User: The feature that catches my eye on this target is a histidine, exposed on a helix among glutamates and lysines. What are we looking at?

Advisor: The target is NusB, a transcription antitermination protein, from Candidatus Hepatoplasma crinochetorum. The binder is an antibody Fv, with a heavy and a light variable domain.

Target sequence: MNAKFDYSDRKKMIYFFYKQFLLEQIEEKMIEDLHQNFSEYHFSEQEEKEVLKIINNFSELKLKIKKVLPSDWKWERINNLEKSILIYTAAEMIIFKQKKAIAIDNAIKYAKKYCDLKTYRLLNLILDKIEI

Starting heavy and light chains: VH: QVQLQQSDAELVKPGASVKISCKASGYTFTGRNLHWVKQKPEQGLEWIGYIVTKNGYTKYNEKFKGKATLTADKSSSTAYMQLNSLTSEDSAVYFCKMHIKSYWGQGTTLTVSS VL: DIVMTQSQKFMSTSLGNRVSVTCKASQNIIKAVAWFQQKPGQSPKTLIYSASKRQSGVPDRFTGSGSGTDFTLTINNVQSEDLAEYFCQQYYLSTETFGGGTKLEIK

Here is the predicted structure of the unmutated complex.
């Protein structure tokens, strides 16, 4: 993602994946939702392609996050908004080649605004350990 | 029973415009996007675009931008495709169809002849 | 754009046989593939969506398989009414594309 690091653009991506986790959608259903409800998301053509790349790599991204969870954490314990922030931020680092420190900082800023106090600390711990 | 009923075949002159209709029944019209597809004899199928019947949002294959215009009328559960500046290359069968779990209309044959 | 390639343009078989129609996508499309049947002079009829899920009313002798780039429509116990052309379609991108088709002949 060589686009501007606009806070509002990240919000759209996080919202999309939050919805997919909330509805427990598998990848095929994420594609269906993207196309059926496209006007709801206000994506540009480039953003649509980026969402599809994340969906295409969804299992790999999830695996990379799971590998670095603290030993007493399970994926199921992470709430849907936290999952969405993790997936999108991992995609920024791994797929779109954003600098790790920048991706994490943006994720933490988002988490401080919308999540519990302990959440941003957990996200920082996990995201810092993700292997690119 | 889901049905997509298209308007009758058209014979038109080059340069004219035509408006093909696709009337939906047997499901909630605003709940599914409608797609349009072109098929020429002995050629493949070409996707033209879709319309979100709920709010009128459209997306087009780049090849058909300026050629096709998609609209929908929620009150009659009918989608429309207008084709402009017709040439012999527009002679084809045109289908409307639903996205995912596709149900297809019966097709509308367009013949553009001088 | 995603190119959908059906390498066999024509296939011939006998009643009761099994045939497999193949389709290759130019990139990973997960399972966002549909298969449809078109008999001469008729509109297409959807057989399979999501690579392997049968549309309502389609006989169970039609099966779909594959994920990623390689997809197969299998027709078991071929019947005379299966004389048709078979197309794959990707809907991974909103700009849907179709395979070139495979015409099935029954000896």
């Amino acid at each position: 993602m060589n686009a501007k690091f606009d806070y509002s653009d990240r919000k759209k991506m996080i919202y999309f994946f939050y919805k997919q986790f909330l509805l427990e959608q598998i990848e095929e259903k994420m594609i269906e939702d993207l196309h059926q409800n496209f006007s709801e998301y206000h994506f540009s053509e480039q953003e649509e392609k980026e969402v599809l790349k994340i969906i295409n790599n969804f299992s790999e991204l999830k695996l990379k996050i799971k590998k670095v969870l603290p030993s007493d954490w399970k994926w199921e314990r992470i709430n849907n908004l936290e999952k969405s922030i993790l997936i999108y931020t991992a995609a920024e680092m791994i797929i779109f080649k954003q600098k790790k420190a920048i991706a994490i900082d943006n994720a933490i800023k988002y988490a401080k605004k919308y999540c519990d106090l302990k959440t941003y600390r957990l996200l920082n711990l996990i995201l810092d350990k993700i292997e690119i | 029973q889901v049905q997509l009923q298209q308007s009758d075949a058209e014979l038109v002159k080059p340069g004219a415009s035509v408006k093909i209709s696709c009337k939906a029944s047997g499901y909630t019209f605003t709940g599914r996007n409608l797609h349009w597809v072109k098929q020429k004899p002995e050629q493949g199928l070409e996707w033209i675009g879709y319309i979100v019947t709920k709010n009128g949002y459209t997306k087009y294959n780049e090849k058909f931008k300026g050629k096709a215009t998609l609209t929908a009328d929620k009150s009659s559960s009918t989608a429309y495709m207008q084709l402009n500046s017709l040439t012999s290359e527009d002679s084809a069968v045109y289908f409307c169809k639903m996205h995912i779990k596709s149900y297809w209309g019966q097709g509308t044959t367009l013949t553009v002849s001088s | 754009d995603i190119v959908m390639t059906q390498s066999q343009k024509f296939m011939s078989t006998s009643l009761g046989n099994r045939v497999s129609v193949t389709c290759k996508a130019s990139q990973n499309i997960i399972k966002a593939v549909a298969w449809f049947q078109q008999k001469p002079g008729q509109s297409p009829k959807t057989l399979i969506y999501s690579a392997s899920k049968r549309q309502s009313g389609v006989p169970d002798r039609f099966t779909g398989s594959g994920s990623g780039t390689d997809f197969t429509l299998t027709i078991n116990n071929v019947q005379s009414e299966d004389l048709a052309e078979y197309f794959c379609q990707q809907y991974y991108l909103s700009t849907e594309t179709f395979g070139g088709g495979t015409k099935l002949e029954i000896k």

The histidine is target H35. Heavy H99 and light S94 rest against it, and the backbones of light Y91 and Y92 hydrogen-bond to it. Nearby are target Q36, F38, E48 and L52. Antibody numbering here simply counts along each chain. Every structure and outcome we discuss is a model's prediction; no experiment has tested any of them.

User: Let's start in CDR-L1, with light I30L. What does I30 do?

Advisor: Light I30 lies against target E27, I55 and N56. The substitution leaves predicted affinity about level, so the template stays as it is. L30 touches the same three residues, probably because leucine and isoleucine are so alike in size and greasiness.

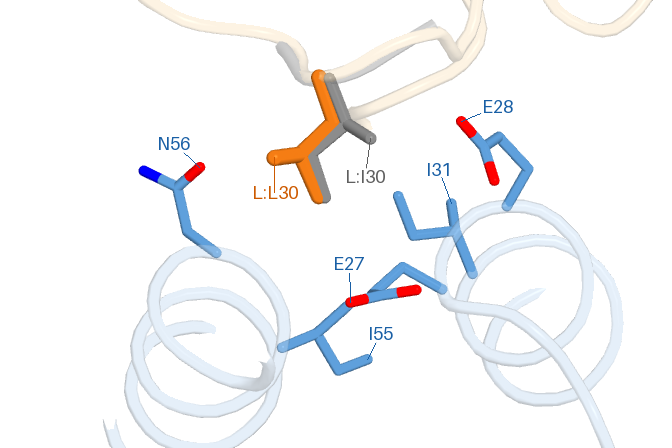
Light I30L beside target E27, I55 and N56, with the old side chain in gray, the new one in orange and the target in blue. The close-ups each come from a single predicted structure, whose polar contacts are dashed; the text goes by what most predictions agree on, which may be fewer bonds.

User: And heavy R32N, in CDR-H1?

Advisor: Heavy R32 only grazes target Q36. This candidate is predicted to bind about as tightly as the template, which is kept. N32 also just grazes Q36, while light S50 gains a hydrogen bond to target E32. The arginine's charge had no acidic partner among its contacts, which may be why losing it costs little.

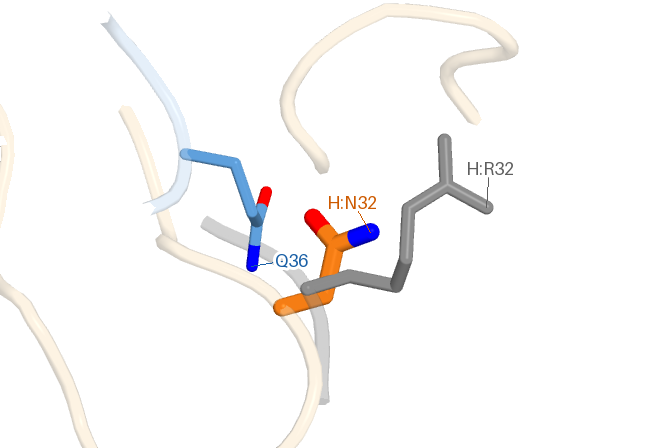
Heavy R32N near target Q36.

User: Heavy K101E reverses a charge in CDR-H3. Does K101 touch anything?

Advisor: It has no steady contact with the target. The modelled interface neither improves nor deteriorates noticeably, and the template is unchanged. E101 makes no steady contact either, so the reversed charge probably sits too far away to matter much.

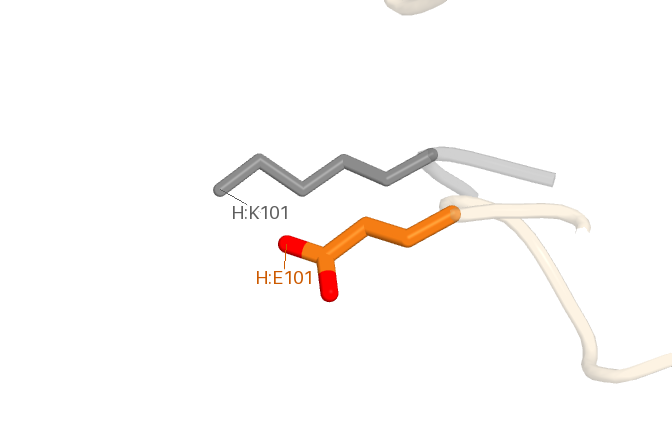
Heavy K101E, with no target residue close enough to be drawn.

User: Next is heavy N33Y, back in CDR-H1.

Advisor: Heavy N33 is busy. Its side chain hydrogen-bonds to target Q36 and to the backbone of H35, its own backbone bonds to Q36, and it lies against Q36 as well. With tyrosine there, the candidate is expected to be a far weaker binder, so N33 stays. The model can't place Y33 against the target with any confidence. Tyrosine is much bulkier and lacks the amide, so it probably can't replace asparagine in this spot.

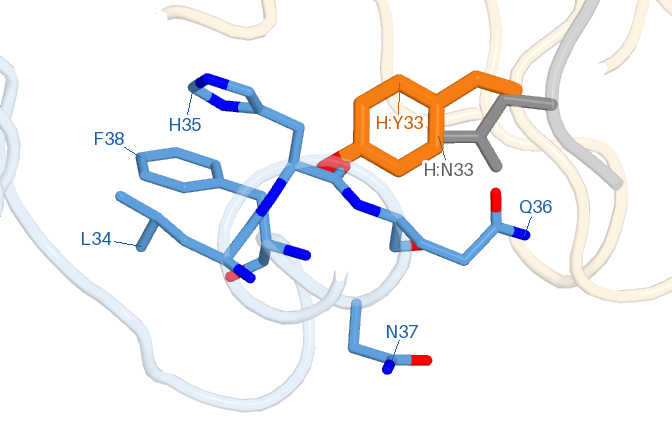
Heavy N33Y laid onto the earlier design's pose, near target H35 and Q36.

User: What about heavy I100F, in CDR-H3?

Advisor: Heavy I100 rests against target E32. Predicted affinity barely moves, and the template carries on with I100. F100 keeps the E32 contact, and light A32 now touches target I31. One hydrophobic side chain seems to stand in for another here.

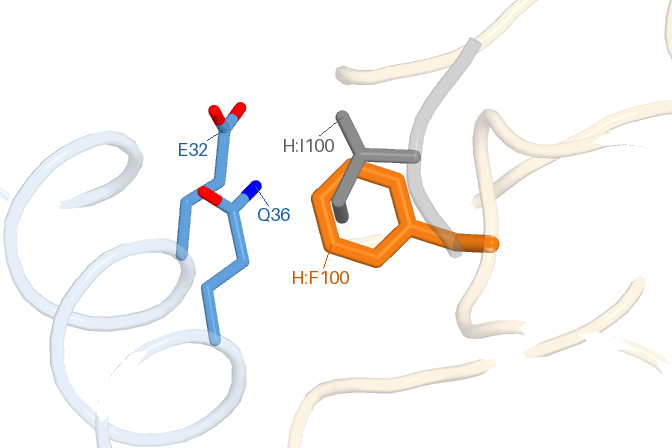
Heavy I100F beside target E32 and Q36.

User: Now CDR-L3, with light L93F.

Advisor: Light L93 just brushes target H35 and L52. The candidate is predicted to bind about as well as the template, so L93 remains. F93 does lie against target K49 and L52, as a larger aromatic side chain might, but the added contact brings no clear predicted gain.

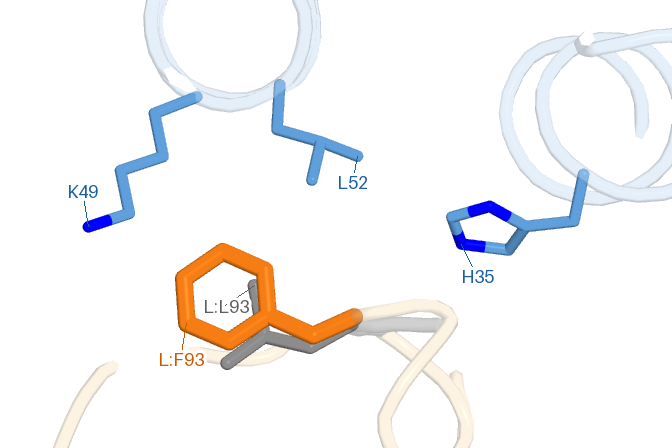
Light L93F near target H35, K49 and L52.

User: Heavy H99Y changes the residue resting on target H35. What happens?

Advisor: Heavy H99 touches H35 alone. With tyrosine, the candidate is predicted to bind more tightly, and it becomes the new template. Y99 spreads over target E32, H35 and Q36. Light S50 and Y91 gain hydrogen bonds to E32, and light A32 meets I31, though Y91 gives up its backbone bond to H35. The larger aromatic side chain probably helps by covering more of the helix.

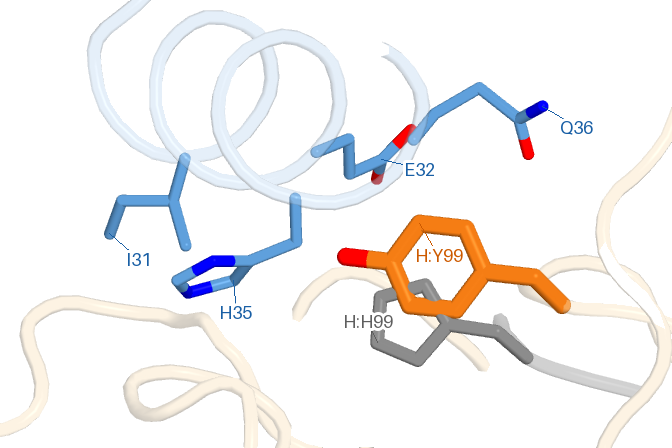
Heavy H99Y beside target E32, H35 and Q36.

User: With Y99 in place, try light Y49G, a framework position.

Advisor: Light Y49 has no steady contact with the target. Even so, the substitution is predicted to destabilize the complex, and Y49 is kept. G49 makes no steady contact either, so the contacts don't explain the loss. Removing a large aromatic side chain may disturb the antibody itself, but that is a guess.

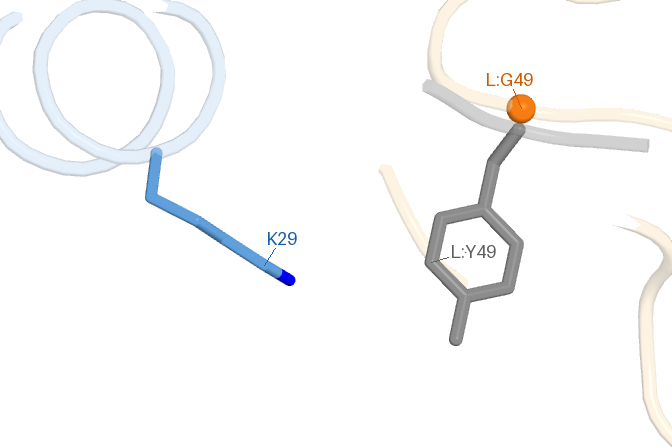
Light Y49G, with target K29 drawn nearby.

User: Return to heavy N33, this time with N33D.

Advisor: In this template, N33 hydrogen-bonds to target Q36 through both side chain and backbone, and lies against it. Predicted affinity decreases sharply with aspartate, so asparagine stays again. D33 merely skims H35 and Q36, and heavy Y99 loses its contact with E32. Light N28, Y91 and S94 pick up hydrogen bonds, yet the prediction is still much poorer. Aspartate is close to asparagine in size, so the likelier problem is swapping a neutral amide for a negative charge.

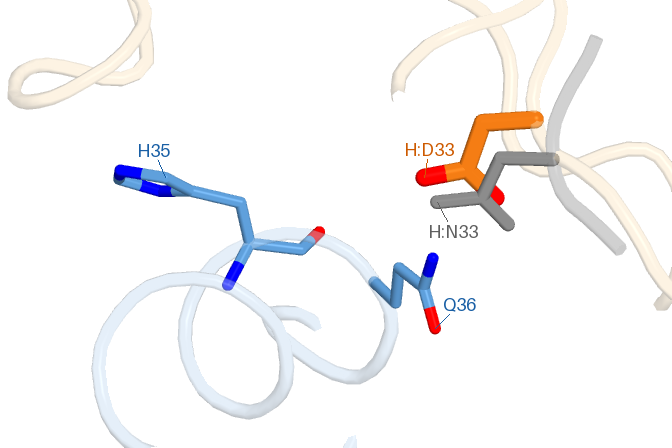
Heavy N33D near target H35 and Q36.

User: Light Y92W keeps an aromatic in CDR-L3. What is Y92 doing?

Advisor: Light Y92 lies against target I31 and L52, its side chain hydrogen-bonds to the backbone of L52, and its backbone bonds to H35. The modelled interface deteriorates badly with tryptophan, so Y92 is retained. W92 touches L52 and K53 but loses those hydrogen bonds, and contacts made by heavy Y99 and light I30 fall away too. Tryptophan's extra bulk probably doesn't fit here.

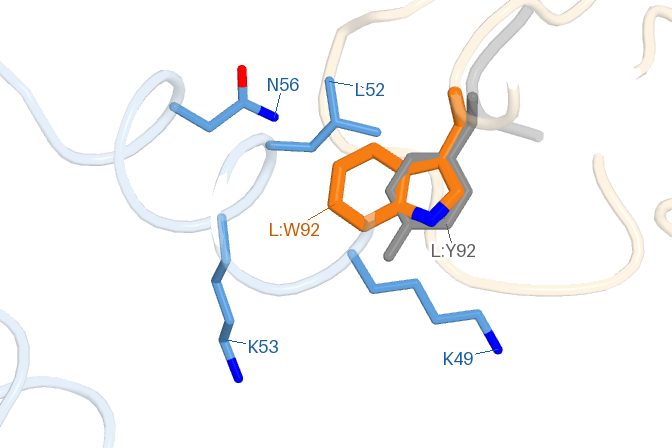
Light Y92W near target L52 and K53, with the old binder laid onto the new pose.

User: And light S94E, two residues along?

Advisor: Light S94 rests against target H35, and its backbone hydrogen-bonds there. The candidate is predicted to bind far more weakly, so the template keeps S94. The model finds no placement for E94 that it trusts. Target E48 is close by, so repulsion between two negative charges is a plausible cause.

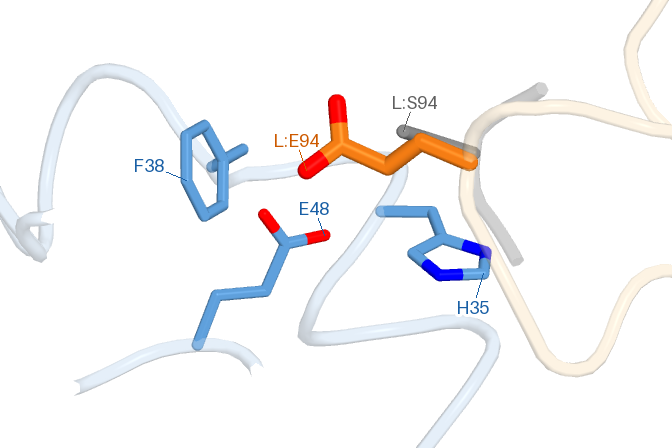
Light S94E near target H35 and E48.

User: Light 93 comes up again, now as L93T.

Advisor: Light L93 still only brushes target H35 and L52. Predicted affinity holds steady, and L93 stays. T93 makes the same glancing contacts. Elsewhere, light N28 gains hydrogen bonds to N56, while light S50 and Y91 lose theirs to E32. Those shifts may roughly offset one another.

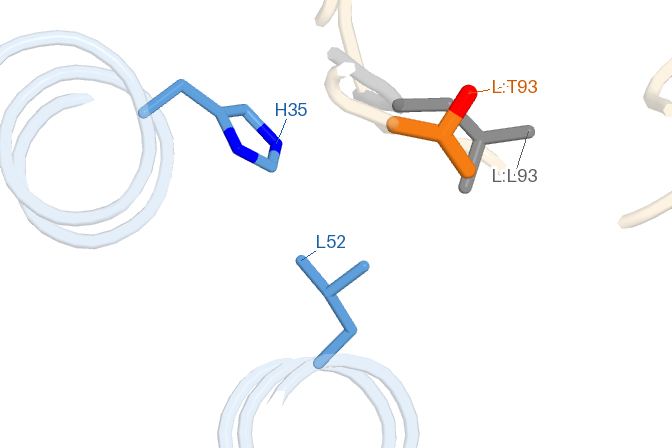
Light L93T near target H35 and L52.

User: Heavy Y50T trades a large CDR-H2 side chain for a small one. What did Y50 touch?

Advisor: Heavy Y50 makes slight contact with target H35 and F38. The substitution is predicted to stabilize the complex, and T50 joins Y99 in the new template. T50 settles against F38, as do heavy V52 and K59, although light Y91 and S94 lose contacts with E32 and H35. The smaller side chain may make room for its neighbours to close around F38.

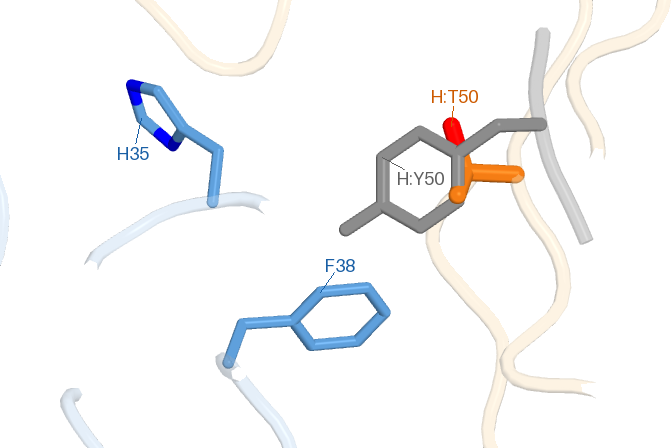
Heavy Y50T beside target H35 and F38.

User: Then heavy Y57W, also in CDR-H2?

Advisor: Heavy Y57 lies against target F38 and S39. With tryptophan, the candidate is expected to be neither stronger nor weaker to any clear degree, so Y57 stays. W57 touches S39 and H42 but no longer F38. One aromatic contact seems to have been exchanged for another.

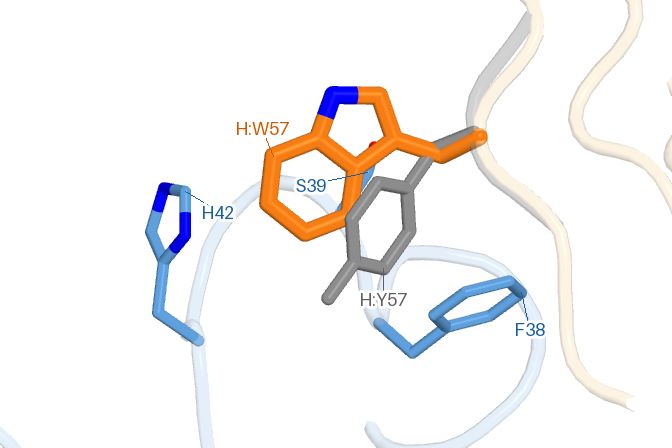
Heavy Y57W near target F38, S39 and H42.

User: One more at light 93, this time L93Y.

Advisor: Light L93 is still making only light contact with target H35 and L52. With tyrosine, the candidate is expected to be a stronger binder, and it becomes the template, alongside heavy Y99 and T50. Y93 lies against K49 and L52, and hydrogen bonds appear from light N28 to N56 and from light Y91 to H35, both through the binder's backbone. Tyrosine's size probably helps, but F93 made the same two contacts without a clear gain. That test used an earlier template, so the hydroxyl can't be given the credit.

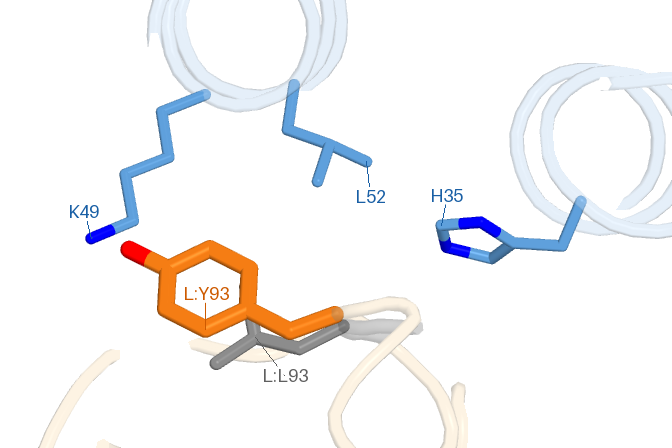
Light L93Y near target H35, K49 and L52.

User: Does light Y91 need its side chain? Consider Y91S.

Advisor: The one contact listed for Y91 here is a backbone hydrogen bond to target H35. Predicted affinity is essentially unchanged, and Y91 is kept. S91 makes the same backbone bond, while light A32 loses touch with I31. A bond made by the backbone can plausibly survive a change of side chain.

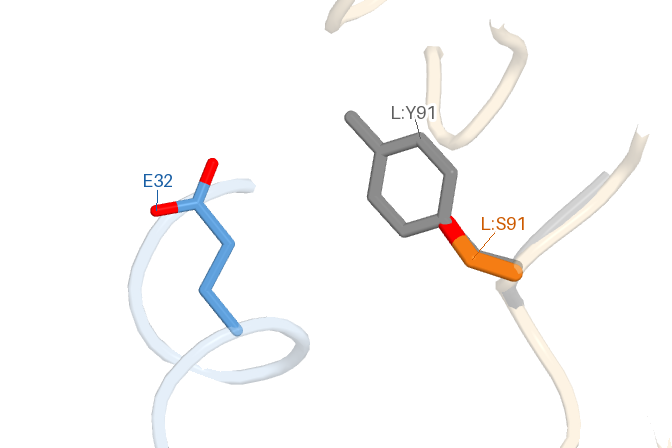
Light Y91S, with target E32 drawn.

User: And heavy Y99W, at the position that took tyrosine earlier?

Advisor: Heavy Y99 covers target E32, H35 and Q36. The tryptophan candidate is predicted to perform on a par with the template, so Y99 remains. W99 covers the same three residues, as another large aromatic might. However, heavy N33 loses several contacts with H35 and Q36, and heavy K101 comes near target K29, a pairing of like charges.

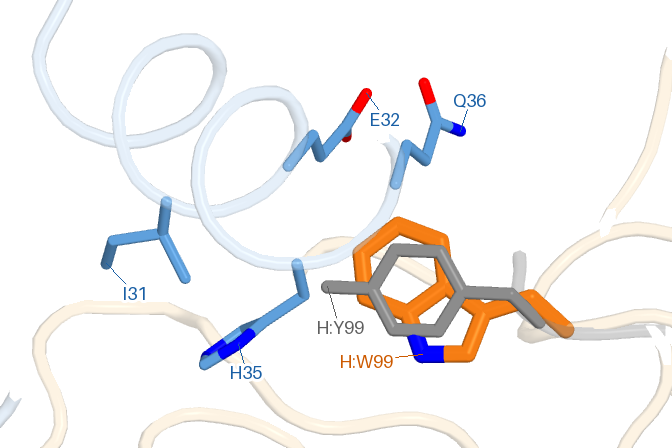
Heavy Y99W beside target E32, H35 and Q36.

User: So which design is best overall?

Advisor: It is the template carrying heavy H99Y, heavy Y50T and light L93Y, predicted to bind far more tightly than the starting antibody.

Best design, heavy and light chains: VH: QVQLQQSDAELVKPGASVKISCKASGYTFTGRNLHWVKQKPEQGLEWIGTIVTKNGYTKYNEKFKGKATLTADKSSSTAYMQLNSLTSEDSAVYFCKMYIKSYWGQGTTLTVSS VL: DIVMTQSQKFMSTSLGNRVSVTCKASQNIIKAVAWFQQKPGQSPKTLIYSASKRQSGVPDRFTGSGSGTDFTLTINNVQSEDLAEYFCQQYYYSTETFGGGTKLEIK

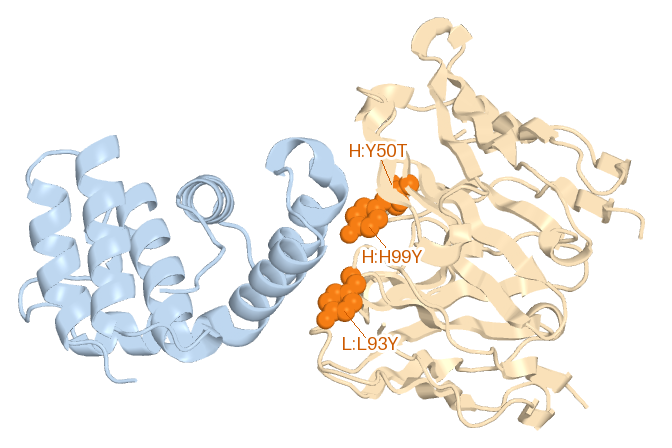
The whole final complex, with the target in pale blue, the binder in pale orange and the changed side chains as orange spheres.

User: What does this target want from a binder?

Advisor: The predictions favor a neutral amide at heavy 33, facing target H35 and Q36; both tyrosine and aspartate fare far worse. Heavy 99 suits a large aromatic over E32, H35 and Q36: tyrosine beats histidine, and tryptophan matches tyrosine. At heavy 50, near F38, small threonine is preferred to tyrosine.

On the light chain, keep tyrosine at 92, against I31 and L52, since tryptophan does much worse. Keep 94 small and uncharged, because glutamate near E48 is strongly disfavored. Tyrosine is the best choice seen at 93, by K49 and L52, though its edge over phenylalanine is uncertain because the templates differed. Leave Y49 alone too, even without a contact to explain it.

Other positions look forgiving of the changes tried: light 30 and 91, and heavy 32, 57, 100 and 101. Heavy K59 forms a salt bridge with target E48, which suits the charges, but no substitution tests it. Above all, avoid adding bulk or negative charge where a snug polar contact already exists, and don't assume that extra contacts raise predicted affinity.